# Edits to a nanobody directed at ribosomal protein uL22

The target was uL22, a protein of the large ribosomal subunit, from the Patescibacteria group. The site considered here was a mostly helical patch with an adjoining loop.

Target sequence: MAFEAKLKYLRISPRKVRLVADLVRGKKADEAQAILGFTVKRACLPVLKLLNSALANAKDVAQKDGSTLFISKITVDEGPTLKRILPRAKGKADRMMKRSSHITLVLDEKWPETEKVKKSKKVLNKKEESVVTDGENK

Starting nanobody (VHH) sequence: EVQLVESGGGLVQTGDSLRLSCAASGSTSSFFGVAWFRQAPGKQRELVARVIGDGSPEYADFAKVRFTISRDTAKQTVYLQMSSLRPEDTAVYYCAVYAKGDFYWGQGTQVTVSS

In silico complex, binder last:
Amino acid sequence: MAFEAKLKYLRISPRKVRLVADLVRGKKADEAQAILGFTVKRACLPVLKLLNSALANAKDVAQKDGSTLFISKITVDEGPTLKRILPRAKGKADRMMKRSSHITLVLDEKWPETEKVKKSKKVLNKKEESVVTDGENK
Amino acid sequence: EVQLVESGGGLVQTGDSLRLSCAASGSTSSFFGVAWFRQAPGKQRELVARVIGDGSPEYADFAKVRFTISRDTAKQTVYLQMSSLRPEDTAVYYCAVYAKGDFYWGQGTQVTVSS
Repeated sequence: MAFEAKLKYLRISPRKVRLVADLVRGKKADEAQAILGFTVKRACLPVLKLLNSALANAKDVAQKDGSTLFISKITVDEGPTLKRILPRAKGKADRMMKRSSHITLVLDEKWPETEKVKKSKKVLNKKEESVVTDGENK
Repeated sequence: EVQLVESGGGLVQTGDSLRLSCAASGSTSSFFGVAWFRQAPGKQRELVARVIGDGSPEYADFAKVRFTISRDTAKQTVYLQMSSLRPEDTAVYYCAVYAKGDFYWGQGTQVTVSS
């Protein structure tokens, strides 16, 4: 079961927001909260609030606590760009680009198996577990 | 409910060392994150050091060489060892932890470094 929250028109550039999103993608919700709360970057507070909103949705809809949820998806899309002309002393006026971002965050109840960095010790999945070639060796 | 009490602050001279302690009470849960922040008068609060999960300690640039964050899980205590103190390190130092979905902050301890 997935729980989603979106934040649109965040006045922080997508590049800066993606740096924060990368820190928490795939993390458990509790760990992500700690990372965001202890990271001093402009985009951390908005992303933390978005995560809390998704957690509140999970609690309201399915009475799930954040201890069993993880961030299965967090995407940052480019929002509208405002172009402003700043008055400068002497010379030509500069153009400022005020970029914005749209963030989508999805919580899921199960850890995605593709996120596990399991060493491929998968030896036991081998047919060799059946060393029947020797028969019985009591 | 977690309660944090900082101690170890005080007035010291340039070049001195000081160890701040942050004792946690009111919970038996382990902390997912611990951090130290500082705030000088008229300045923004800034991170000094943190440890999140089982990760390595992370430090602000001014602290990388001179400060060490550590913790004693048996005592549920977080430490900040500060060495080669300078007048610019004068600030109120705050302990923070993340546990059980919430952030907890201490009241702060004053560190004053005189010339």

On the target, the site comprised Asp30, Glu31, Gln33, Ala34, Ile35, Gly37, Phe38 and Leu48 in helices, and Thr39 and Val40 in the loop. Both chains are numbered sequentially, without an antibody numbering scheme.

Nothing was measured in the lab: a model predicted the structures, and its rating of the interface decided each outcome. Each mutant carried one or two edits to the binder and was compared with the current lead, the best design up to that point.

## 1. Ser30His and Phe103Tyr

Ser30His in CDR1 was combined with Phe103Tyr in CDR3. The starting design could not be placed reliably on the target, so neither old residue had assignable contacts. The mutant scored below the starting design. Its placement was also uncertain, leaving no structural explanation, and both edits were dropped.

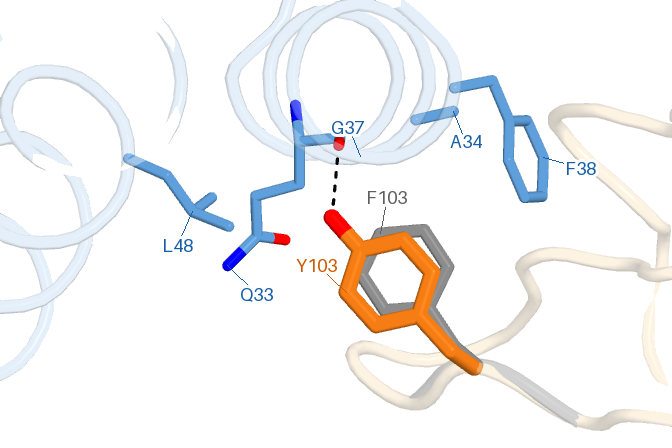
Phe103Tyr near target Gln33, Ala34, Gly37, Phe38 and Leu48, with the old binder laid onto the new pose, the old side chain gray, the new one orange and target residues blue. The close-ups each come from a single predicted structure, whose polar contacts are dashed; the text follows the consensus of the predictions, so the two can differ.

## 2. Val34Thr and Ala35Val

Val34Thr added a hydroxyl and Ala35Val added bulk at neighboring CDR1 positions whose contacts were unknown. Predicted affinity was lower, and the starting design remained the current lead. No dependable binding mode emerged to show whether polarity or size was responsible.

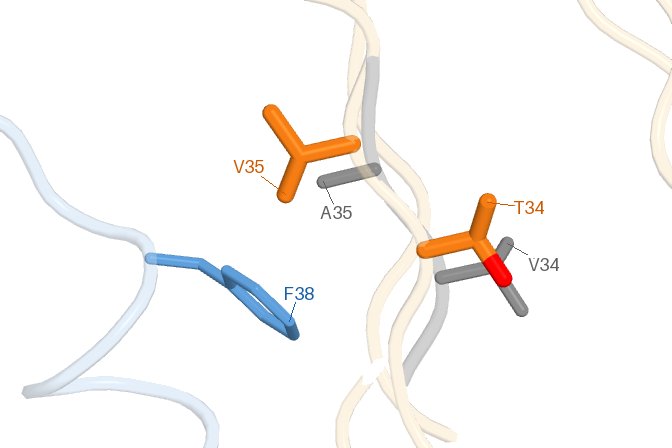
Val34Thr and Ala35Val with target Phe38.

## 3. Val34Ile and Val97Ala

Val34Ile lengthened a CDR1 side chain and Val97Ala shortened one in CDR3; neither valine had defined contacts. The pair was predicted to improve binding, and this mutant became the current lead. The binder could now be placed on the target, with Ile34 and Ala97 each just reaching target Phe38. Such marginal contacts suggested an indirect effect, perhaps on how the binder's loops were seated, but the comparison did not separate the edits.

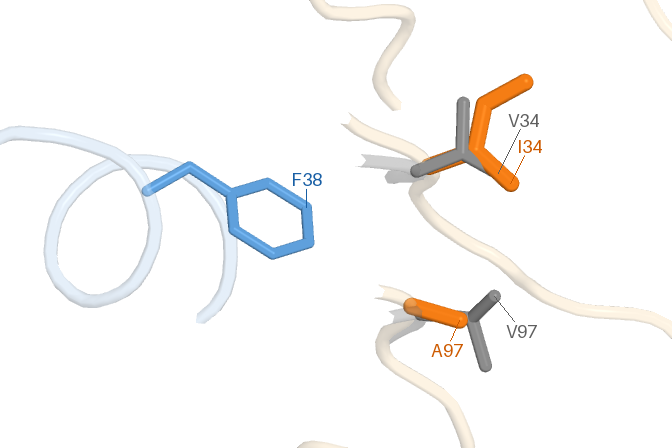
Val34Ile and Val97Ala with target Phe38.

## 4. Gly33Ile and Phe103Gly

Gly33Ile replaced a CDR1 glycine that grazed target Phe38, while Phe103Gly removed a CDR3 ring that lay against target Ala34, Gly37 and Phe38. The mutant scored far below the current lead and was discarded. It had no reliable placement. Losing the ring's nonpolar cover over the helix and crowding at position 33 were both plausible causes.

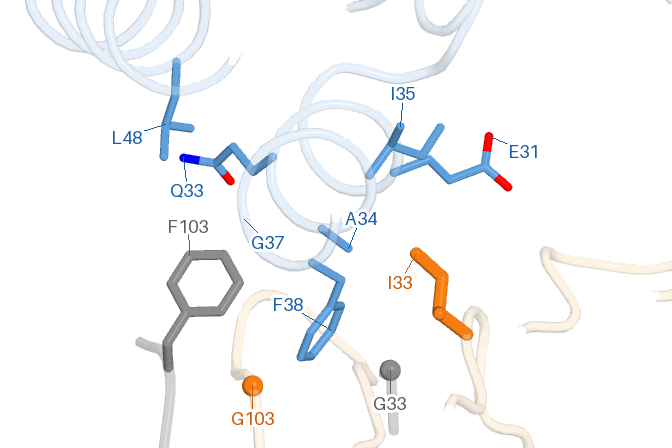
Gly33Ile and Phe103Gly with target residues including Ala34, Ile35, Gly37 and Phe38.

## 5. Gly33Tyr

Gly33Tyr alone put a large aromatic side chain on the CDR1 glycine at the edge of target Phe38. Predicted affinity was much lower, so glycine stayed. The tyrosine's contacts could not be assigned. There may have been no room for a ring, or the loop may have needed the backbone freedom of glycine.

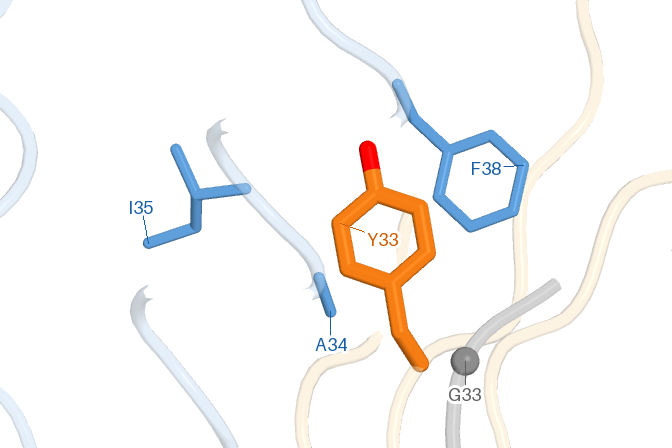
Gly33Tyr with target Ala34, Ile35 and Phe38.

## 6. Arg50Phe and Tyr98Ser

Arg50Phe changed a CDR2 residue in light contact with target Ile35, Phe38 and Thr39. Tyr98Ser changed a CDR3 residue that hydrogen-bonded to target Gln33 and rested against Gln33, Ala34 and Phe38. Together they were predicted to impair binding, and neither was kept. The complex became uncertain. Serine probably could not cover the surface that tyrosine had, although the loss of arginine's polar tip may also have mattered.

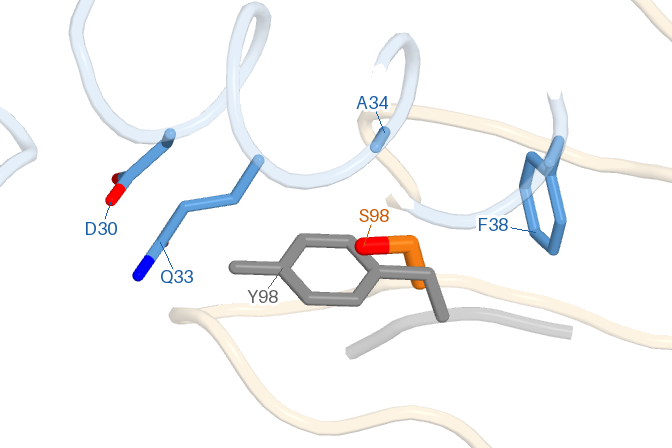
Tyr98Ser with target Asp30, Gln33, Ala34 and Phe38.

## 7. Tyr98Gly

Tyr98Gly removed the whole CDR3 side chain that met target Gln33, Ala34 and Phe38. This mutant scored far below the current lead, which kept its tyrosine. No trustworthy arrangement of the chains remained. The single edit pointed to an important role for this side chain, without distinguishing between lost packing, a lost hydrogen bond and a more flexible backbone.

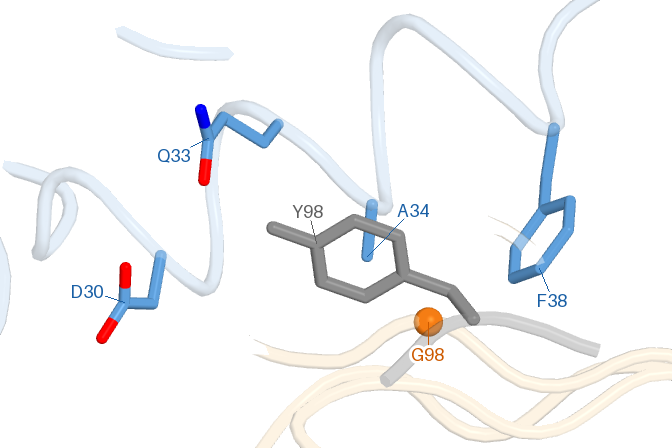
Tyr98Gly with target Asp30, Gln33, Ala34 and Phe38.

## 8. Gly33Thr

Gly33Thr placed a small, branched, polar residue where the CDR1 glycine skimmed target Phe38. The edit was predicted to impair binding severely and was not retained. The binder's position was no longer well defined. Because threonine and tyrosine had both fared badly, the likely constraint was very limited space or a backbone shape suited to glycine.

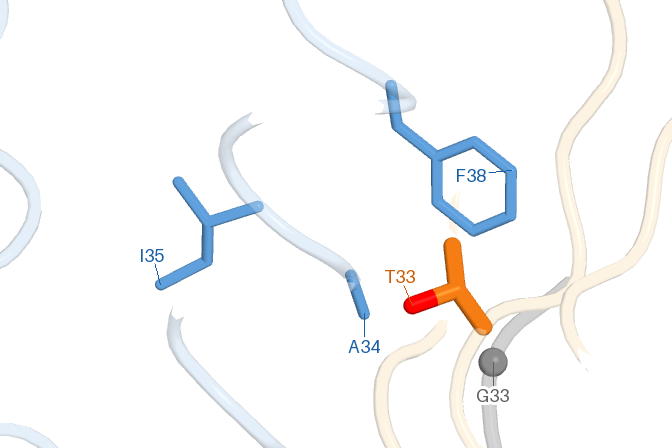
Gly33Thr with target Ala34, Ile35 and Phe38, the mutant laid onto the earlier design's pose.

## 9. Arg50Ile and Ala96Asp

Arg50Ile replaced the CDR2 arginine that brushed target Ile35, Phe38 and Thr39, and Ala96Asp replaced a CDR3 alanine set against target Phe38. Predicted affinity was far lower, and the current lead stood. New contacts could not be read with confidence. Burying a carboxylate against a phenyl ring is generally costly, which made Asp96 a reasonable suspect, but its effect was not isolated.

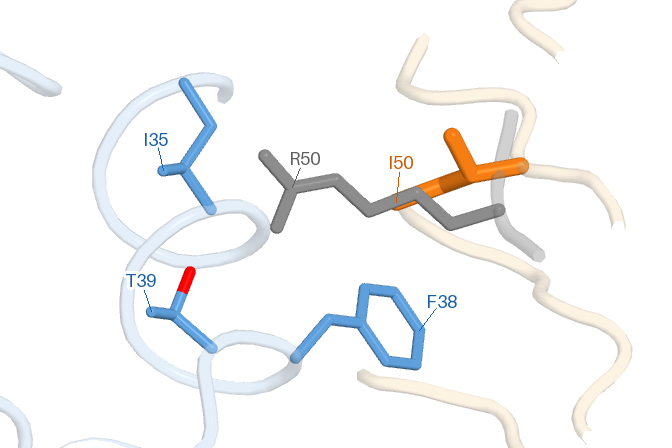
Arg50Ile with target Ile35, Phe38 and Thr39.

## 10. Ala96Leu and Phe103Gln

Ala96Leu and Phe103Gln altered two CDR3 residues that pressed on target Phe38; binder Phe103 also covered target Ala34 and Gly37. The mutant scored well below the current lead, a large drop, and was set aside. Its binding mode was unresolved. Leucine may have overfilled a space suited to a methyl group, and polar glutamine may have substituted poorly for a flat nonpolar ring.

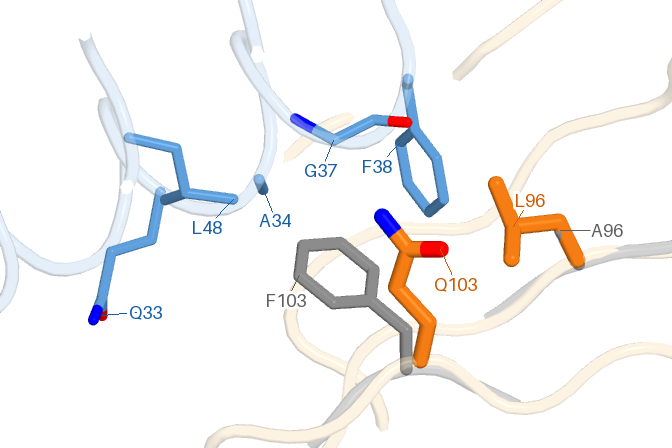
Ala96Leu and Phe103Gln with target Gln33, Ala34, Gly37, Phe38 and Leu48, the mutant laid onto the earlier design's pose.

## 11. Ile34Val and Ala35Ser

In CDR1, Ile34Val restored the original residue at a position with only glancing contact to target Phe38, and Ala35Ser added a hydroxyl to a methyl group packed against that ring. Predicted affinity was lower, so neither edit was carried forward. The mutant could not be positioned reliably. A hydroxyl may have been unwelcome beside the ring, though this mutant alone could not rule out the reversion.

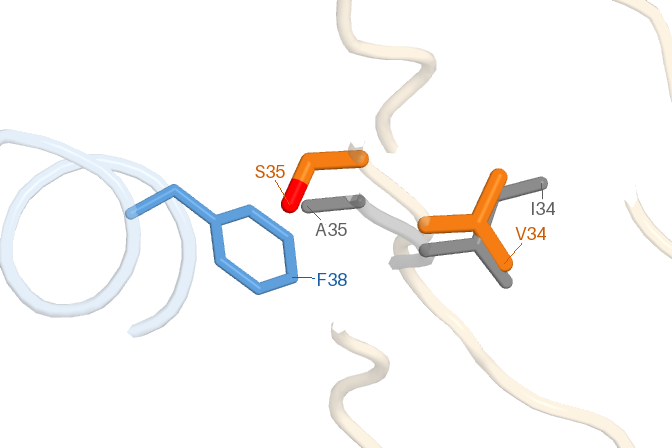
Ile34Val and Ala35Ser with target Phe38.

## 12. Phe32Val

Phe32Val shrank a CDR1 side chain that lay against target Asp30 and Glu31. The mutant scored above the current lead and replaced it. Val32 met the same two residues, while binder Tyr98 lost its packing against target Phe38. These contacts did not explain the gain, although a compact side chain may have fitted beside the acidic pair more easily than a phenyl ring.

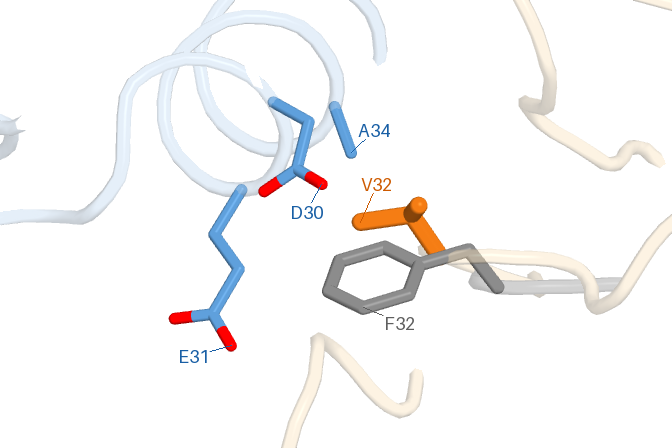
Phe32Val with target Asp30, Glu31 and Ala34.

## 13. Ile34Val

Ile34Val, now on its own, trimmed the CDR1 residue at the fringe of target Phe38. Predicted affinity was essentially unchanged, and the current lead kept Ile34. Valine made the same faint contact. This tolerance suggested that Val97Ala had driven the gain in mutant 3 and Ala35Ser the loss in mutant 11, with the caveat that those mutants still carried Phe32.

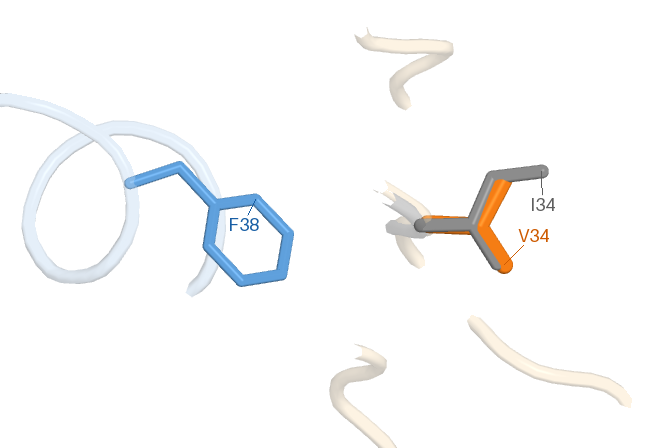
Ile34Val with target Phe38.

## 14. Gly53Glu and Tyr98Asn

Gly53Glu changed a CDR2 glycine that just reached target Glu31. Tyr98Asn replaced the CDR3 tyrosine that lay on target Gln33 and Ala34 and hydrogen-bonded to the former. The combination was predicted to impair binding strongly and was rejected. No clear interface remained. Glutamate may have been repelled by target Glu31, while removing the ring at position 98 echoed the serine and glycine mutants.

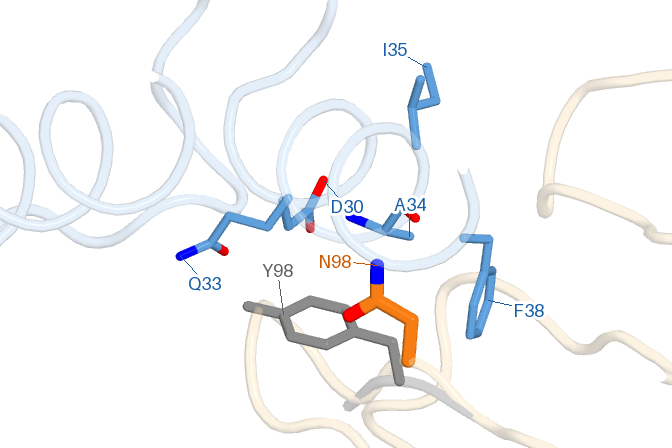
Tyr98Asn with target Asp30, Gln33, Ala34, Ile35 and Phe38, the mutant laid onto the earlier design's pose.

## 15. Asp54Tyr and Phe103Asp

Asp54Tyr altered a CDR2 residue in slight contact with target Glu31, and Phe103Asp exchanged the CDR3 ring over target Ala34, Gly37 and Phe38 for a short acid. Predicted affinity was much lower, leaving the current lead in place. The new residues could not be located reliably against the target. A charge would be expected to suit that nonpolar patch poorly, but Tyr54 could also have contributed.

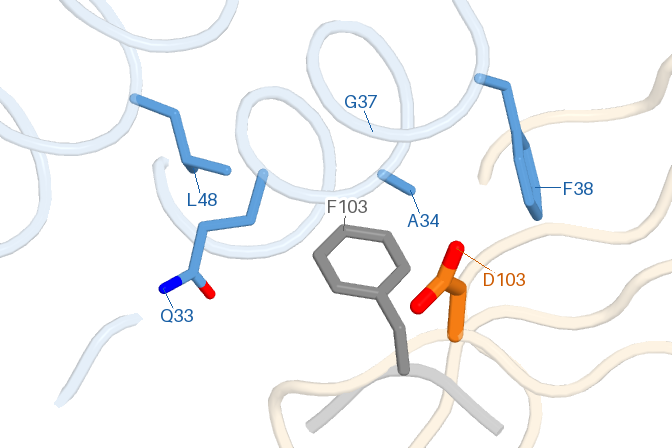
Phe103Asp with target Gln33, Ala34, Gly37, Phe38 and Leu48.

## 16. Val32Gly

Val32Gly deleted the CDR1 side chain resting on target Asp30 and Glu31. The mutant scored far below the current lead, and valine was retained. The modelled complex was too uncertain to give contacts. Read alongside Phe32Val, the result suggested that position 32 needed some bulk, either to pack against the target or to steady the loop next to binder Gly33.

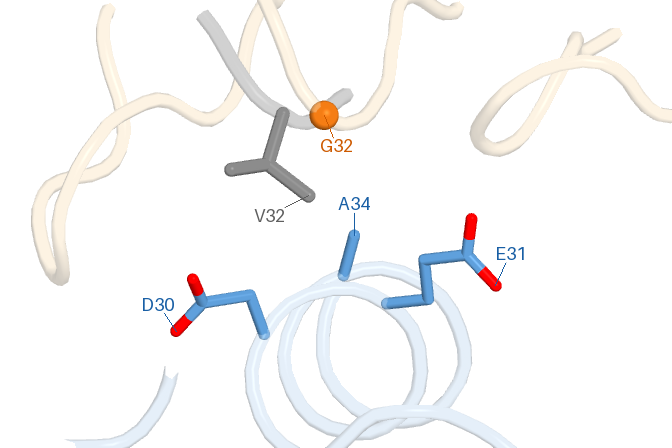
Val32Gly with target Asp30, Glu31 and Ala34.

## 17. Val32Ile and Tyr98Phe

Val32Ile added one carbon to the CDR1 residue against target Asp30 and Glu31. Tyr98Phe removed the hydroxyl from the CDR3 tyrosine, which contacted target Gln33 and Ala34 and formed a hydrogen bond with Gln33. Predicted affinity was higher, and both edits entered the current lead.

Ile32 kept the same partners. Phe98 made no hydrogen bond but packed more widely, against target Asp30, Gln33, Ala34 and Phe38. The hydrogen bond therefore appeared dispensable, and the ring was probably what the earlier replacements at position 98 had lacked. Neither edit could be credited separately.

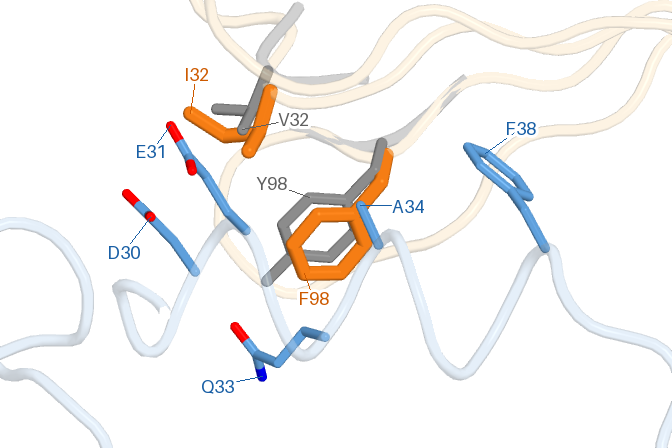
Val32Ile and Tyr98Phe with target Asp30, Glu31, Gln33, Ala34 and Phe38, the old binder laid onto the new pose.

## 18. Ile52Arg and Asp54Arg

Ile52Arg and Asp54Arg put two positive charges into CDR2. Ile52 had nestled among target Glu31, Ala34, Ile35 and Phe38, whereas Asp54 only grazed Glu31. The edits were predicted to impair binding greatly and were dropped. The mutant had no dependable placement. Any attraction to target Glu31 was apparently outweighed, perhaps by the cost of putting a long, charged side chain in isoleucine's largely nonpolar surroundings.

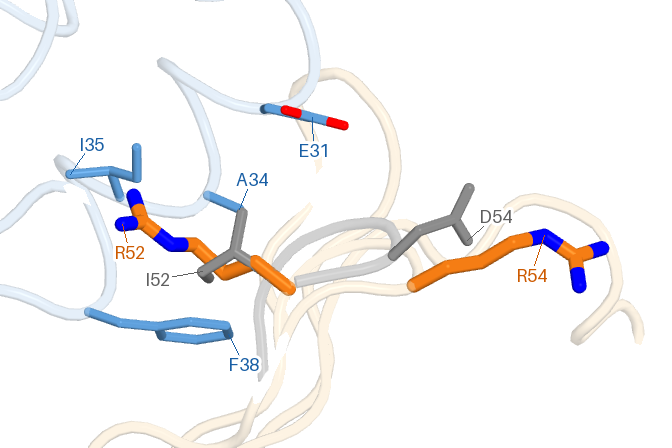
Ile52Arg and Asp54Arg with target Glu31, Ala34, Ile35 and Phe38, the mutant laid onto the earlier design's pose.

## The resulting design and the target's preferences

The best design overall was mutant 17, which differed from the start by Phe32Ile, Val34Ile, Val97Ala and Tyr98Phe. It scored far above the starting design, and its interface was predicted with moderate confidence.

Final sequence: EVQLVESGGGLVQTGDSLRLSCAASGSTSSFIGIAWFRQAPGKQRELVARVIGDGSPEYADFAKVRFTISRDTAKQTVYLQMSSLRPEDTAVYYCAAFAKGDFYWGQGTQVTVSS

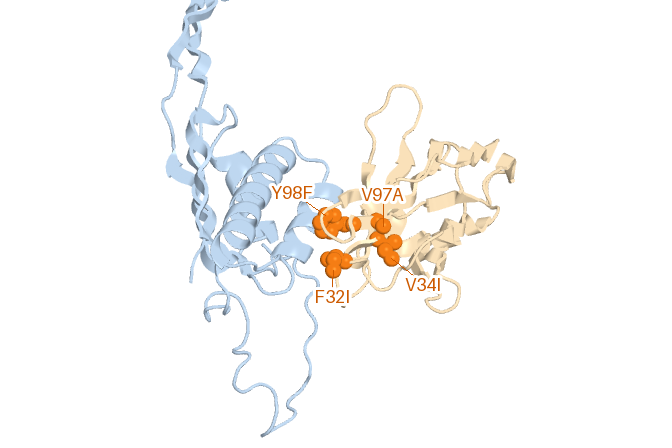
The whole final complex, with the target pale blue, the binder pale orange and side chains that differ from the start as orange spheres.

The predictions favored a nonpolar surround for target Phe38, built from binder Ala35, Ile52, Ala96, Phe98, Phe103 and the unedited framework residue Phe37. The rings of binder Phe98 and Phe103 also covered the neighboring helix surface, with Phe103 reaching target Leu48. At one end of the site, binder Ile32 lay against target Asp30 and Glu31; at the other, binder Arg50 hydrogen-bonded to target Thr39.

On the binder, the favored pattern was a medium-sized branched side chain at 32, glycine at 33, alanine at 35, 96 and 97, arginine at 50, isoleucine at 52 and aromatic rings at 98 and 103. Position 34 accepted valine or isoleucine. Single edits gave the clearest predicted warnings: avoid adding bulk at 33 or removing the side chain at 32 or 98. Paired edits argued, less directly, against larger or polar residues at 35 and 96, nonpolar replacements at 50, a charge at 52 and loss of the ring at 103.